# Binder edits against a NifU family protein

The target is a NifU family protein from Actinomycetes.

Target sequence: MTLHEDLPARGLDRAFADVRTMLERDGFGADWDLDDNGGVHFRVIATVSACHECLVPEPVMMAILADALVGTGYEVASVALPGETGASEQT

Starting minibinder sequence: GKLNRKNTAEEVIISIFAYLRKNGLPYSPEDDEHREMRRRILLLFMEAFKEVRRELGPGVSDYDPKGFHLILEKALKRLVKKLRELEKALQ

In silico complex, binder last:
Amino acid sequence: MTLHEDLPARGLDRAFADVRTMLERDGFGADWDLDDNGGVHFRVIATVSACHECLVPEPVMMAILADALVGTGYEVASVALPGETGASEQT
Amino acid sequence: GKLNRKNTAEEVIISIFAYLRKNGLPYSPEDDEHREMRRRILLLFMEAFKEVRRELGPGVSDYDPKGFHLILEKALKRLVKKLRELEKALQ
């Protein structure tokens, strides 16, 4: 494997595919970054159609993401839910 | 909260599979065949959690420990039912 290109991204896209599909049904996008230690920083992004009350709480989301990475050598380092927009969207 | 997010996620995973084991549905992370089913189970749990939360209504908050555990308890029962229906359909 080379250090260049999107090889980790392809593996992680596959690992997160089902979670991404479920989030998209509720109007959320997802993206992520890898840090230098193999930690995944996962972000849930609200779209204009987001069903904010459809999001599970962070512990449940973290559990699902952590299980998706079992056996990959990567770990979930952080999960960012749209809490900043959450304060906004509660109006 | 934030410092305990990974521990809380692990506790959710343990609760799910301990409850399933108690109900005659033992799945193991060390079995590759069970790994695929584990992923499907967690996604079904996510749906069960959202269904129960919706049914309980806005008076039950999943950010409150008591509300979270009430939803979790009922979602686990819902998950067992969903899995038994799936097993029945595959027979």

All structures and binding outcomes here are computed predictions, not measurements.

## R5E/L42P/L43R/F45I

Binder R5 forms a salt bridge with target E58, while L42, L43 and F45 on helix 2 cover target D18, M22, V60, I64 and D67. Is R5E/L42P/L43R/F45I predicted to help or hurt binding?

Result: It hurts, and the start remains the running best. No reliable pose emerges. Charge repulsion at position 5 and a helix-breaking proline are plausible causes, but neither is tested alone.

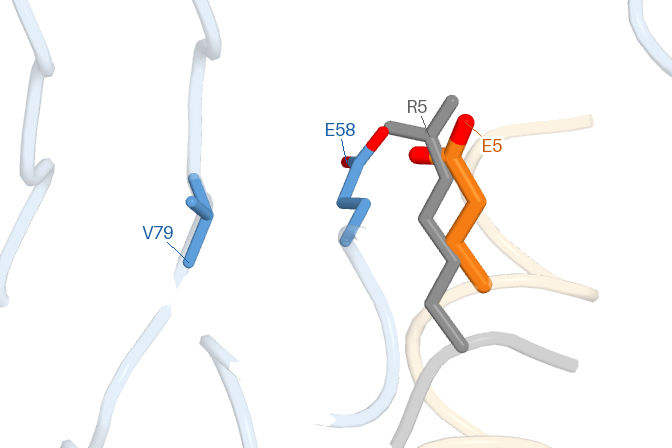
R5E beside target E58 and V79, with the old side chain gray, the new one orange and target residues blue. Dashes in these pictures mark polar contacts in a single prediction; only those that persist from model to model count as bonds in the text.

## D62P

Binder D62 sits in a loop against target P57. How does D62P stack up against the running best on predicted binding?

Result: Ahead of it, so D62P is carried forward. Proline keeps the P57 contact and may stiffen the loop in a useful shape. Elsewhere, binder E47 gains a salt bridge with target R25.

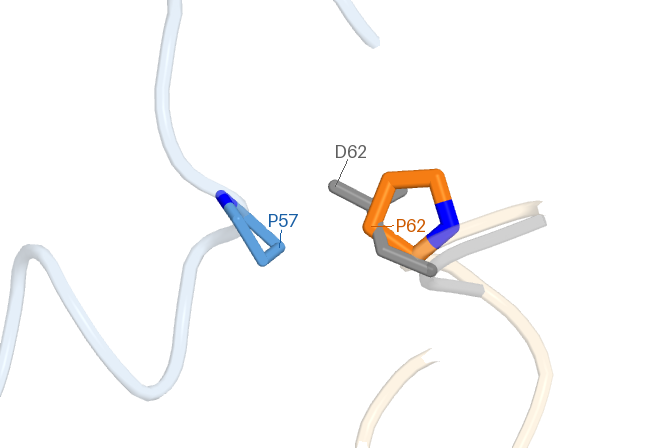
D62P beside target P57.

## R5K/M46I/F49I/R53V

Binder R5 pairs with target E58. On helix 2, M46 and F49 cover a hydrophobic patch around target V56, and R53 hydrogen-bonds to the target's L55 backbone. Is R5K/M46I/F49I/R53V a predicted gain, loss or wash?

Result: A large loss, with no dependable pose. The new β-branched side chains may destabilize the helix and fit the patch poorly, though their effects cannot be separated.

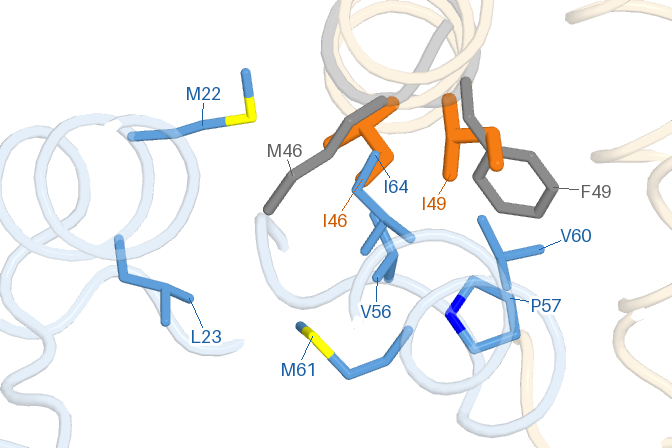
M46I and F49I among target M22, V56, P57, V60 and I64.

## F68G

Binder F68, on helix 3, rests on target P57 and V60. How would predicted binding shift with F68G?

Result: It would likely weaken greatly. Glycine makes no lasting contact, and binder F49 loses target V60 too. Removing the ring probably leaves a hole in the interface and may loosen the helix.

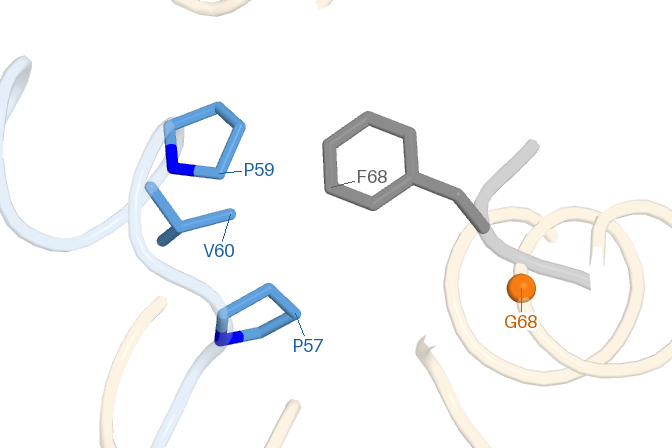
F68G beside target P57, P59 and V60.

## R5I/A9Q/L42F/P62N

Binder R5 meets target E58, A9 meets M62 and A63, L42 meets D67, and P62 meets P57. Is R5I/A9Q/L42F/P62N expected to bind worse?

Result: No, about equally, and the edits are not kept. I5 loses the salt bridge but touches target P59, Q9 keeps alanine's partners, F42 adds target A63 and I64, and N62 hydrogen-bonds to the target's L55 backbone. Gains and costs may cancel.

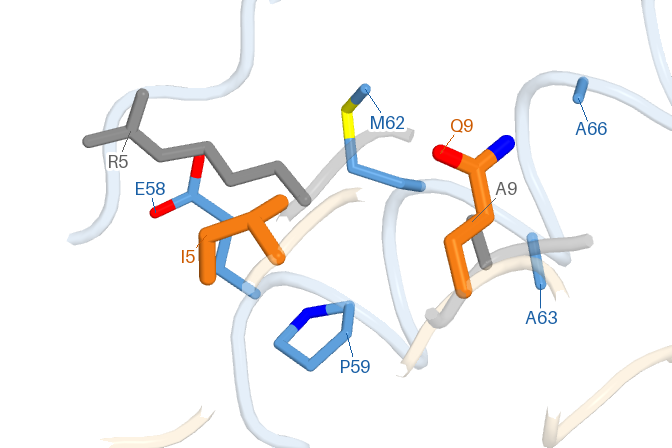
A9Q and R5I beside target E58, P59, M62 and A63.

## A9L

Binder A9, on helix 1, lies against target M62 and A63. Does A9L help or hurt predicted binding?

Result: It hurts badly, although leucine keeps both contacts and adds target A66. Its branched shape may fit poorly between the helices. Size alone is a doubtful explanation, since the more flexible glutamine is tolerated in the previous design.

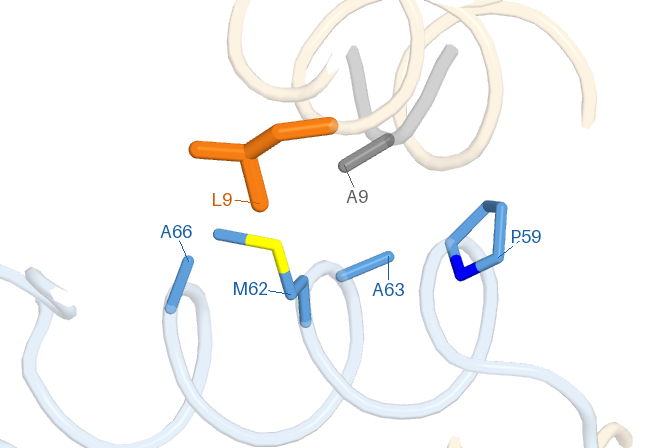
A9L beside target P59, M62, A63 and A66.

## L42W

Binder L42, on helix 2, touches target D67. Where does L42W stand against the running best in modelled binding?

Result: Behind it. Tryptophan adds target A63 and I64, and binder Y63 gains a hydrogen bond to target E84, but binder E47 loses its bridge to R25. The large ring may nudge the helix out of position.

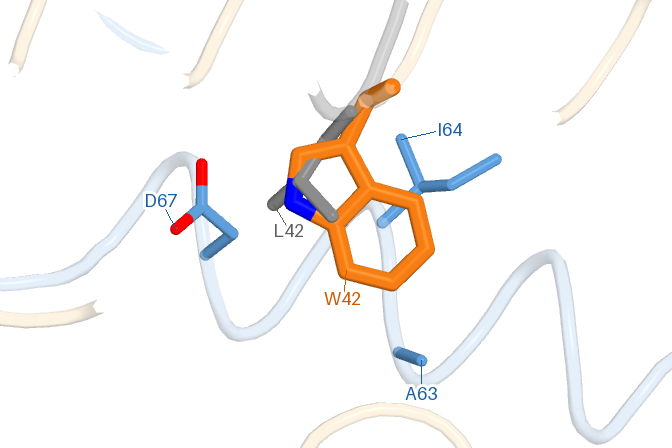
L42W beside target A63, I64 and D67.

## L3K/A9E/R39E/F49I

Binder L3 grazes target P59, and R39 grazes D18 and A68. A9 sits on target M62 and A63, and F49 on V56, P57 and V60. Is L3K/A9E/R39E/F49I a computed gain, loss or wash?

Result: A large loss. K3 has no stable partner, E9 loses target M62, and E39 brings negative charge near target D18, while I49 keeps the same neighbors. Repulsion and poorer packing may both contribute.

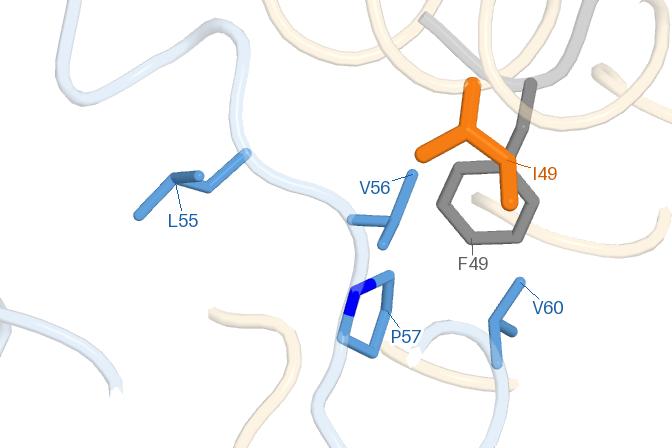
F49I beside target L55, V56, P57 and V60.

## F49M

The ring of binder F49 spans target V56, P57 and V60 from helix 2. How would modelled binding change with F49M?

Result: It would likely weaken. Methionine holds V56 and P57 but misses V60, and binder Y63 slips off target P57. A broad, rigid ring seems to cover this nonpolar surface better than an aliphatic chain.

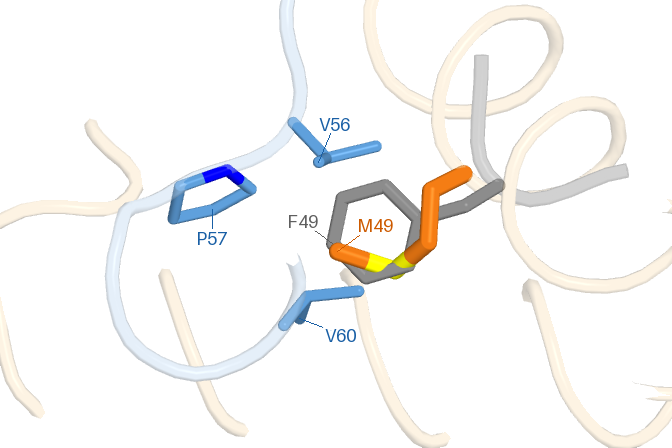
F49M beside target V56, P57 and V60.

## L3F/A9G/I13V/F68L

Binder L3 brushes target P59, A9 and I13 share target A63, and F68 covers target P57 and V60. Is L3F/A9G/I13V/F68L predicted to bind worse?

Result: Yes, far worse. F3 finds no consistent contact, and the smaller G9, V13 and L68 only skim the target. Lost packing is the likely cause, in line with F68G, but no single edit can be blamed.

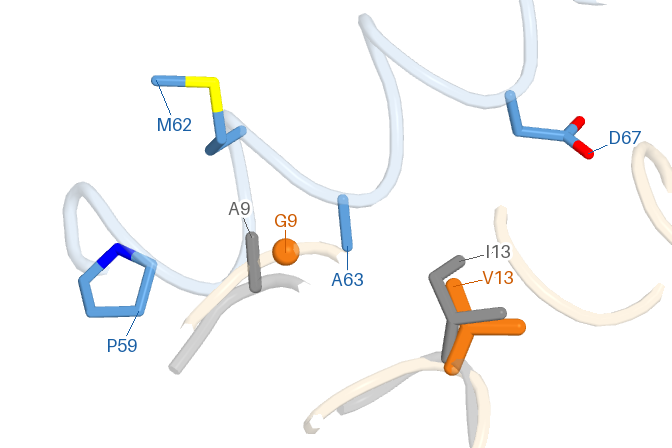
A9G and I13V beside target P59, M62, A63 and D67.

## K6I

Binder K6 lies in the loop before helix 1, with no lasting target contact. Is K6I expected to help or hurt binding?

Result: It helps greatly and joins D62P in the running best. Isoleucine settles on target P59, probably shielding its nonpolar ring from water. Binder R35 gains a salt bridge with target D67, while R5 loses its bridge to target E58 and T8 leaves P59.

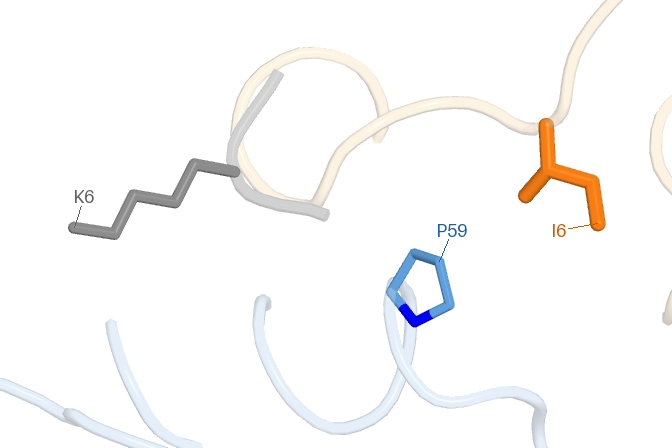
K6I beside target P59, with the old binder laid onto the new pose.

## N7K

Binder N7, in the same loop, only grazes target P59. How does N7K compare with the running best on predicted binding?

Result: Roughly level, and it is not kept. Lysine also just grazes P59, suggesting a mostly exposed position. Binder R35 loses its bridge to target D67 at no evident cost.

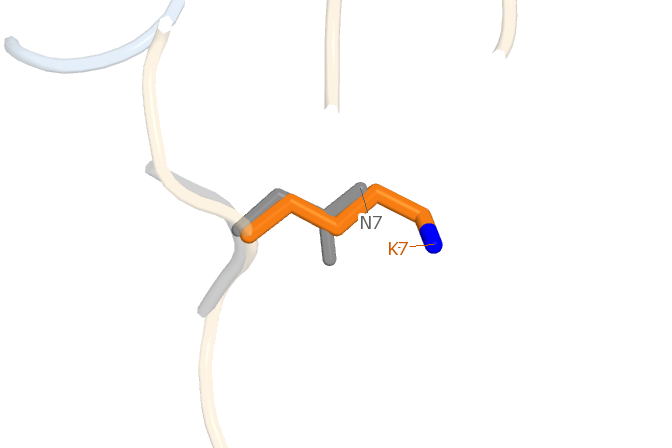
N7K, with no target residue close enough to draw.

## Y63K

Binder loop residue Y63 now lies against target P57 and E84 and hydrogen-bonds to the latter. For predicted binding, is Y63K a gain, loss or wash?

Result: A large loss. Lysine could in principle pair with E84, yet it holds no target residue, and binder R39 loses a salt bridge with target D18. The missing aromatic packing is probably the main cost.

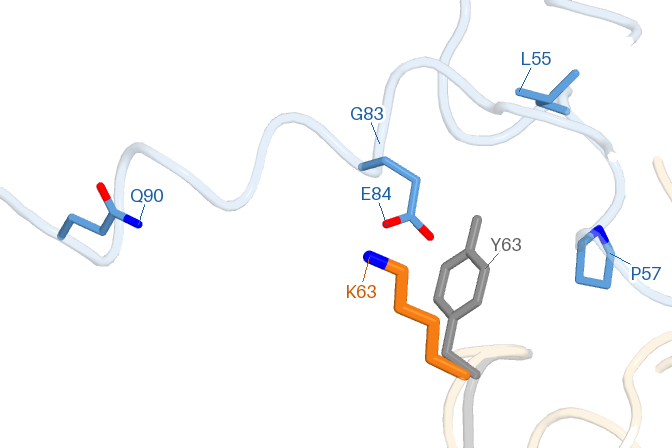
Y63K beside target L55, P57 and E84.

## V12R

Binder V12, on helix 1, nestles against target P59 and A63. How would computed binding shift if the binder took on V12R?

Result: It would likely weaken sharply. Arginine keeps P59 but loses A63. A long, charged side chain is probably hard to accommodate against this compact nonpolar spot.

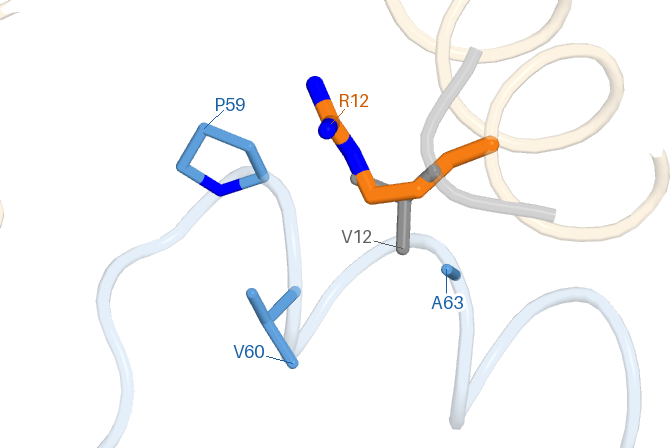
V12R beside target P59, V60 and A63.

## D64S

Binder D64 is a loop residue with no regular partner on the target. Is D64S expected to bind worse?

Result: No, about equally, and the running best stands. Serine also stays free of the target, so the charge here seems to matter little.

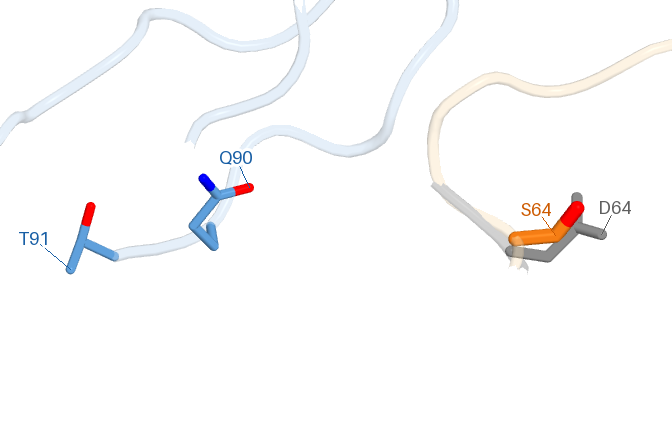
D64S near target Q90 and T91.

## I13V/M46Y/E47L/Y63F

Binder I13 touches target A63, and M46 sits among target M22, L23, V56 and I64. E47 skims target M22, and Y63 meets target P57 and E84. Does I13V/M46Y/E47L/Y63F help or hurt modelled binding?

Result: Neither, and it is not carried forward. Y46 trades target L23 for M61, while V13 and L47 make little or no contact. F63 keeps P57 without E84, which suggests that the ring matters more than its hydroxyl, although the other edits could be compensating.

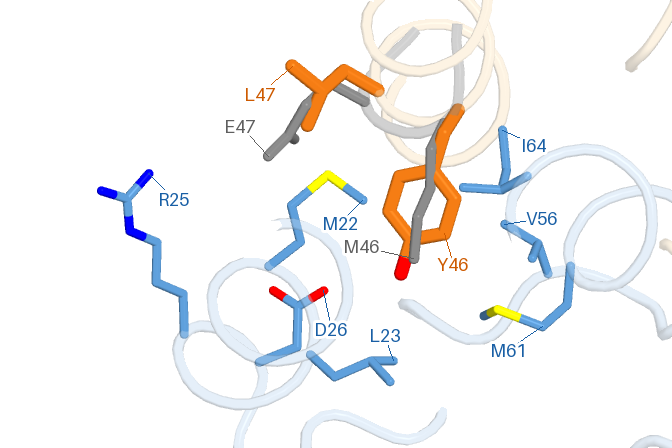
M46Y and E47L among target M22, L23, V56, M61 and I64.

## E47L/F49I/K50H/F68Y

Binder E47 brushes target M22, F49 and F68 share target P57 and V60, and K50 forms a salt bridge with target D26. How does E47L/F49I/K50H/F68Y stack up against the running best on predicted binding?

Result: Far behind it. L47 rests on M22 and I49 keeps its neighbors, but H50 exchanges the salt bridge for a hydrogen bond, and Y68 moves from target V60 to P59. Both weaker charge pairing and a disturbed aromatic cluster could be responsible.

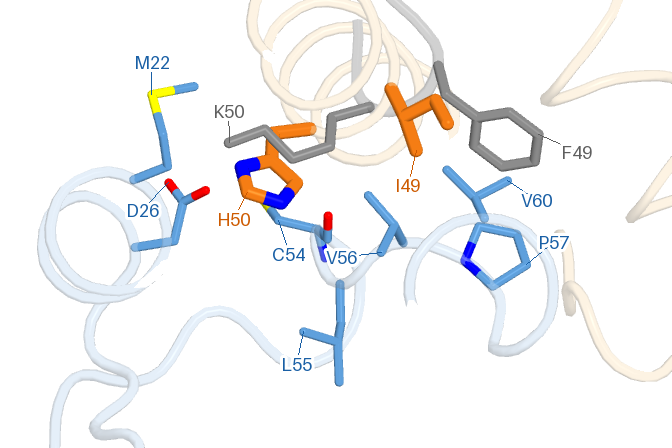
K50H and F49I beside target D26, C54, V56, P57 and V60.

## L42Y

Binder L42 still leans on target D67. Is L42Y a predicted gain, loss or wash?

Result: A loss. Like tryptophan, tyrosine adds target A63 and I64, and here binder R35 loses target D67 and V70. Large rings bearing polar groups may fit poorly, whereas phenylalanine is tolerated, at least alongside other edits.

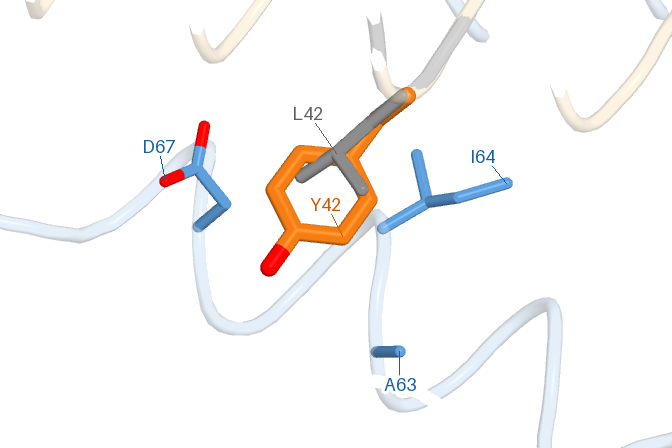
L42Y beside target A63, I64 and D67.

## K2P/N7P/I13K/R54L

Binder K2 has no stable target contact, and N7 grazes target P59. I13 on helix 1 touches target A63, and R54 on helix 2 touches target C54. How would predicted binding shift with K2P/N7P/I13K/R54L?

Result: It would probably strengthen, and all four edits are kept. K13 forms a salt bridge with target D67 as binder R35 lets go, and L54 lies against target E53 and C54. The prolines add no contacts but may steady their loop. Any of these could contribute, since none is tested alone.

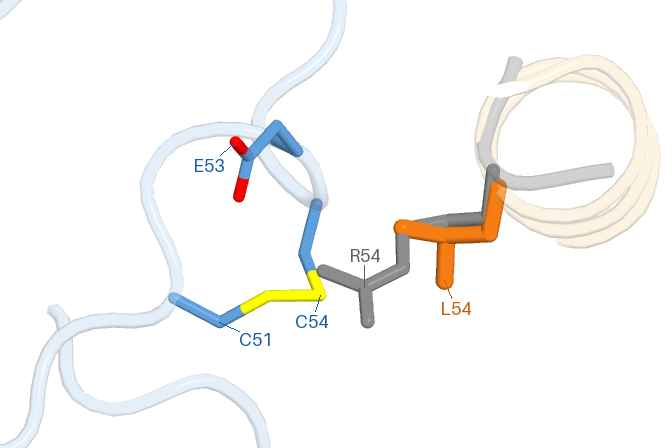
R54L beside target C51, E53 and C54.

## The design with K2P/K6I/N7P/I13K/R54L/D62P

This is the best design overall. It is predicted to bind far better than the start, and its interface is modelled with confidence.

Its sequence: GPLNRIPTAEEVKISIFAYLRKNGLPYSPEDDEHREMRRRILLLFMEAFKEVRLELGPGVSPYDPKGFHLILEKALKRLVKKLRELEKALQ

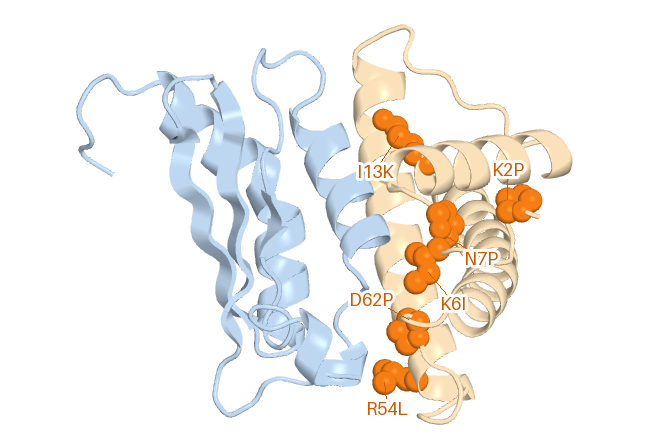
The whole final complex, with the target pale blue, the binder pale orange and side chains that differ from the start as orange spheres.

## What this target wants from a binder

The predictions favor aromatic cover over target V56, P57 and V60, supplied by binder F49, Y63 and F68. Each single edit that removes one of these rings lowers predicted binding. Beside them, binder F45 touches target V60, and M46 fills the patch around target M22 and I64, where tyrosine also appears acceptable.

In the binder's loops, the predictions favor nonpolar residues near the target's prolines: isoleucine at 6, which meets P59 when introduced, and proline at 62, against P57. These are the only gains traced to single edits, although I6 is not among the best design's main contacts.

On binder helix 1, alanine at 9 and valine at 12 suit the surface around target P59 and A63. Around the nonpolar center, the favored design pairs binder K13 and R38 with target D67 and binder K50 with target D26, while R53 hydrogen-bonds to the target backbone at E53 and L55.

The predictions argue against leucine at binder position 9, arginine at 12, and tryptophan or tyrosine at 42. Less certainly, they disfavor proline within helix 2 and acidic residues facing target D18 or E58. At positions 9 and 42, side chains that touch more of the target can still fare worse, so a good fit appears to count for more than extra reach.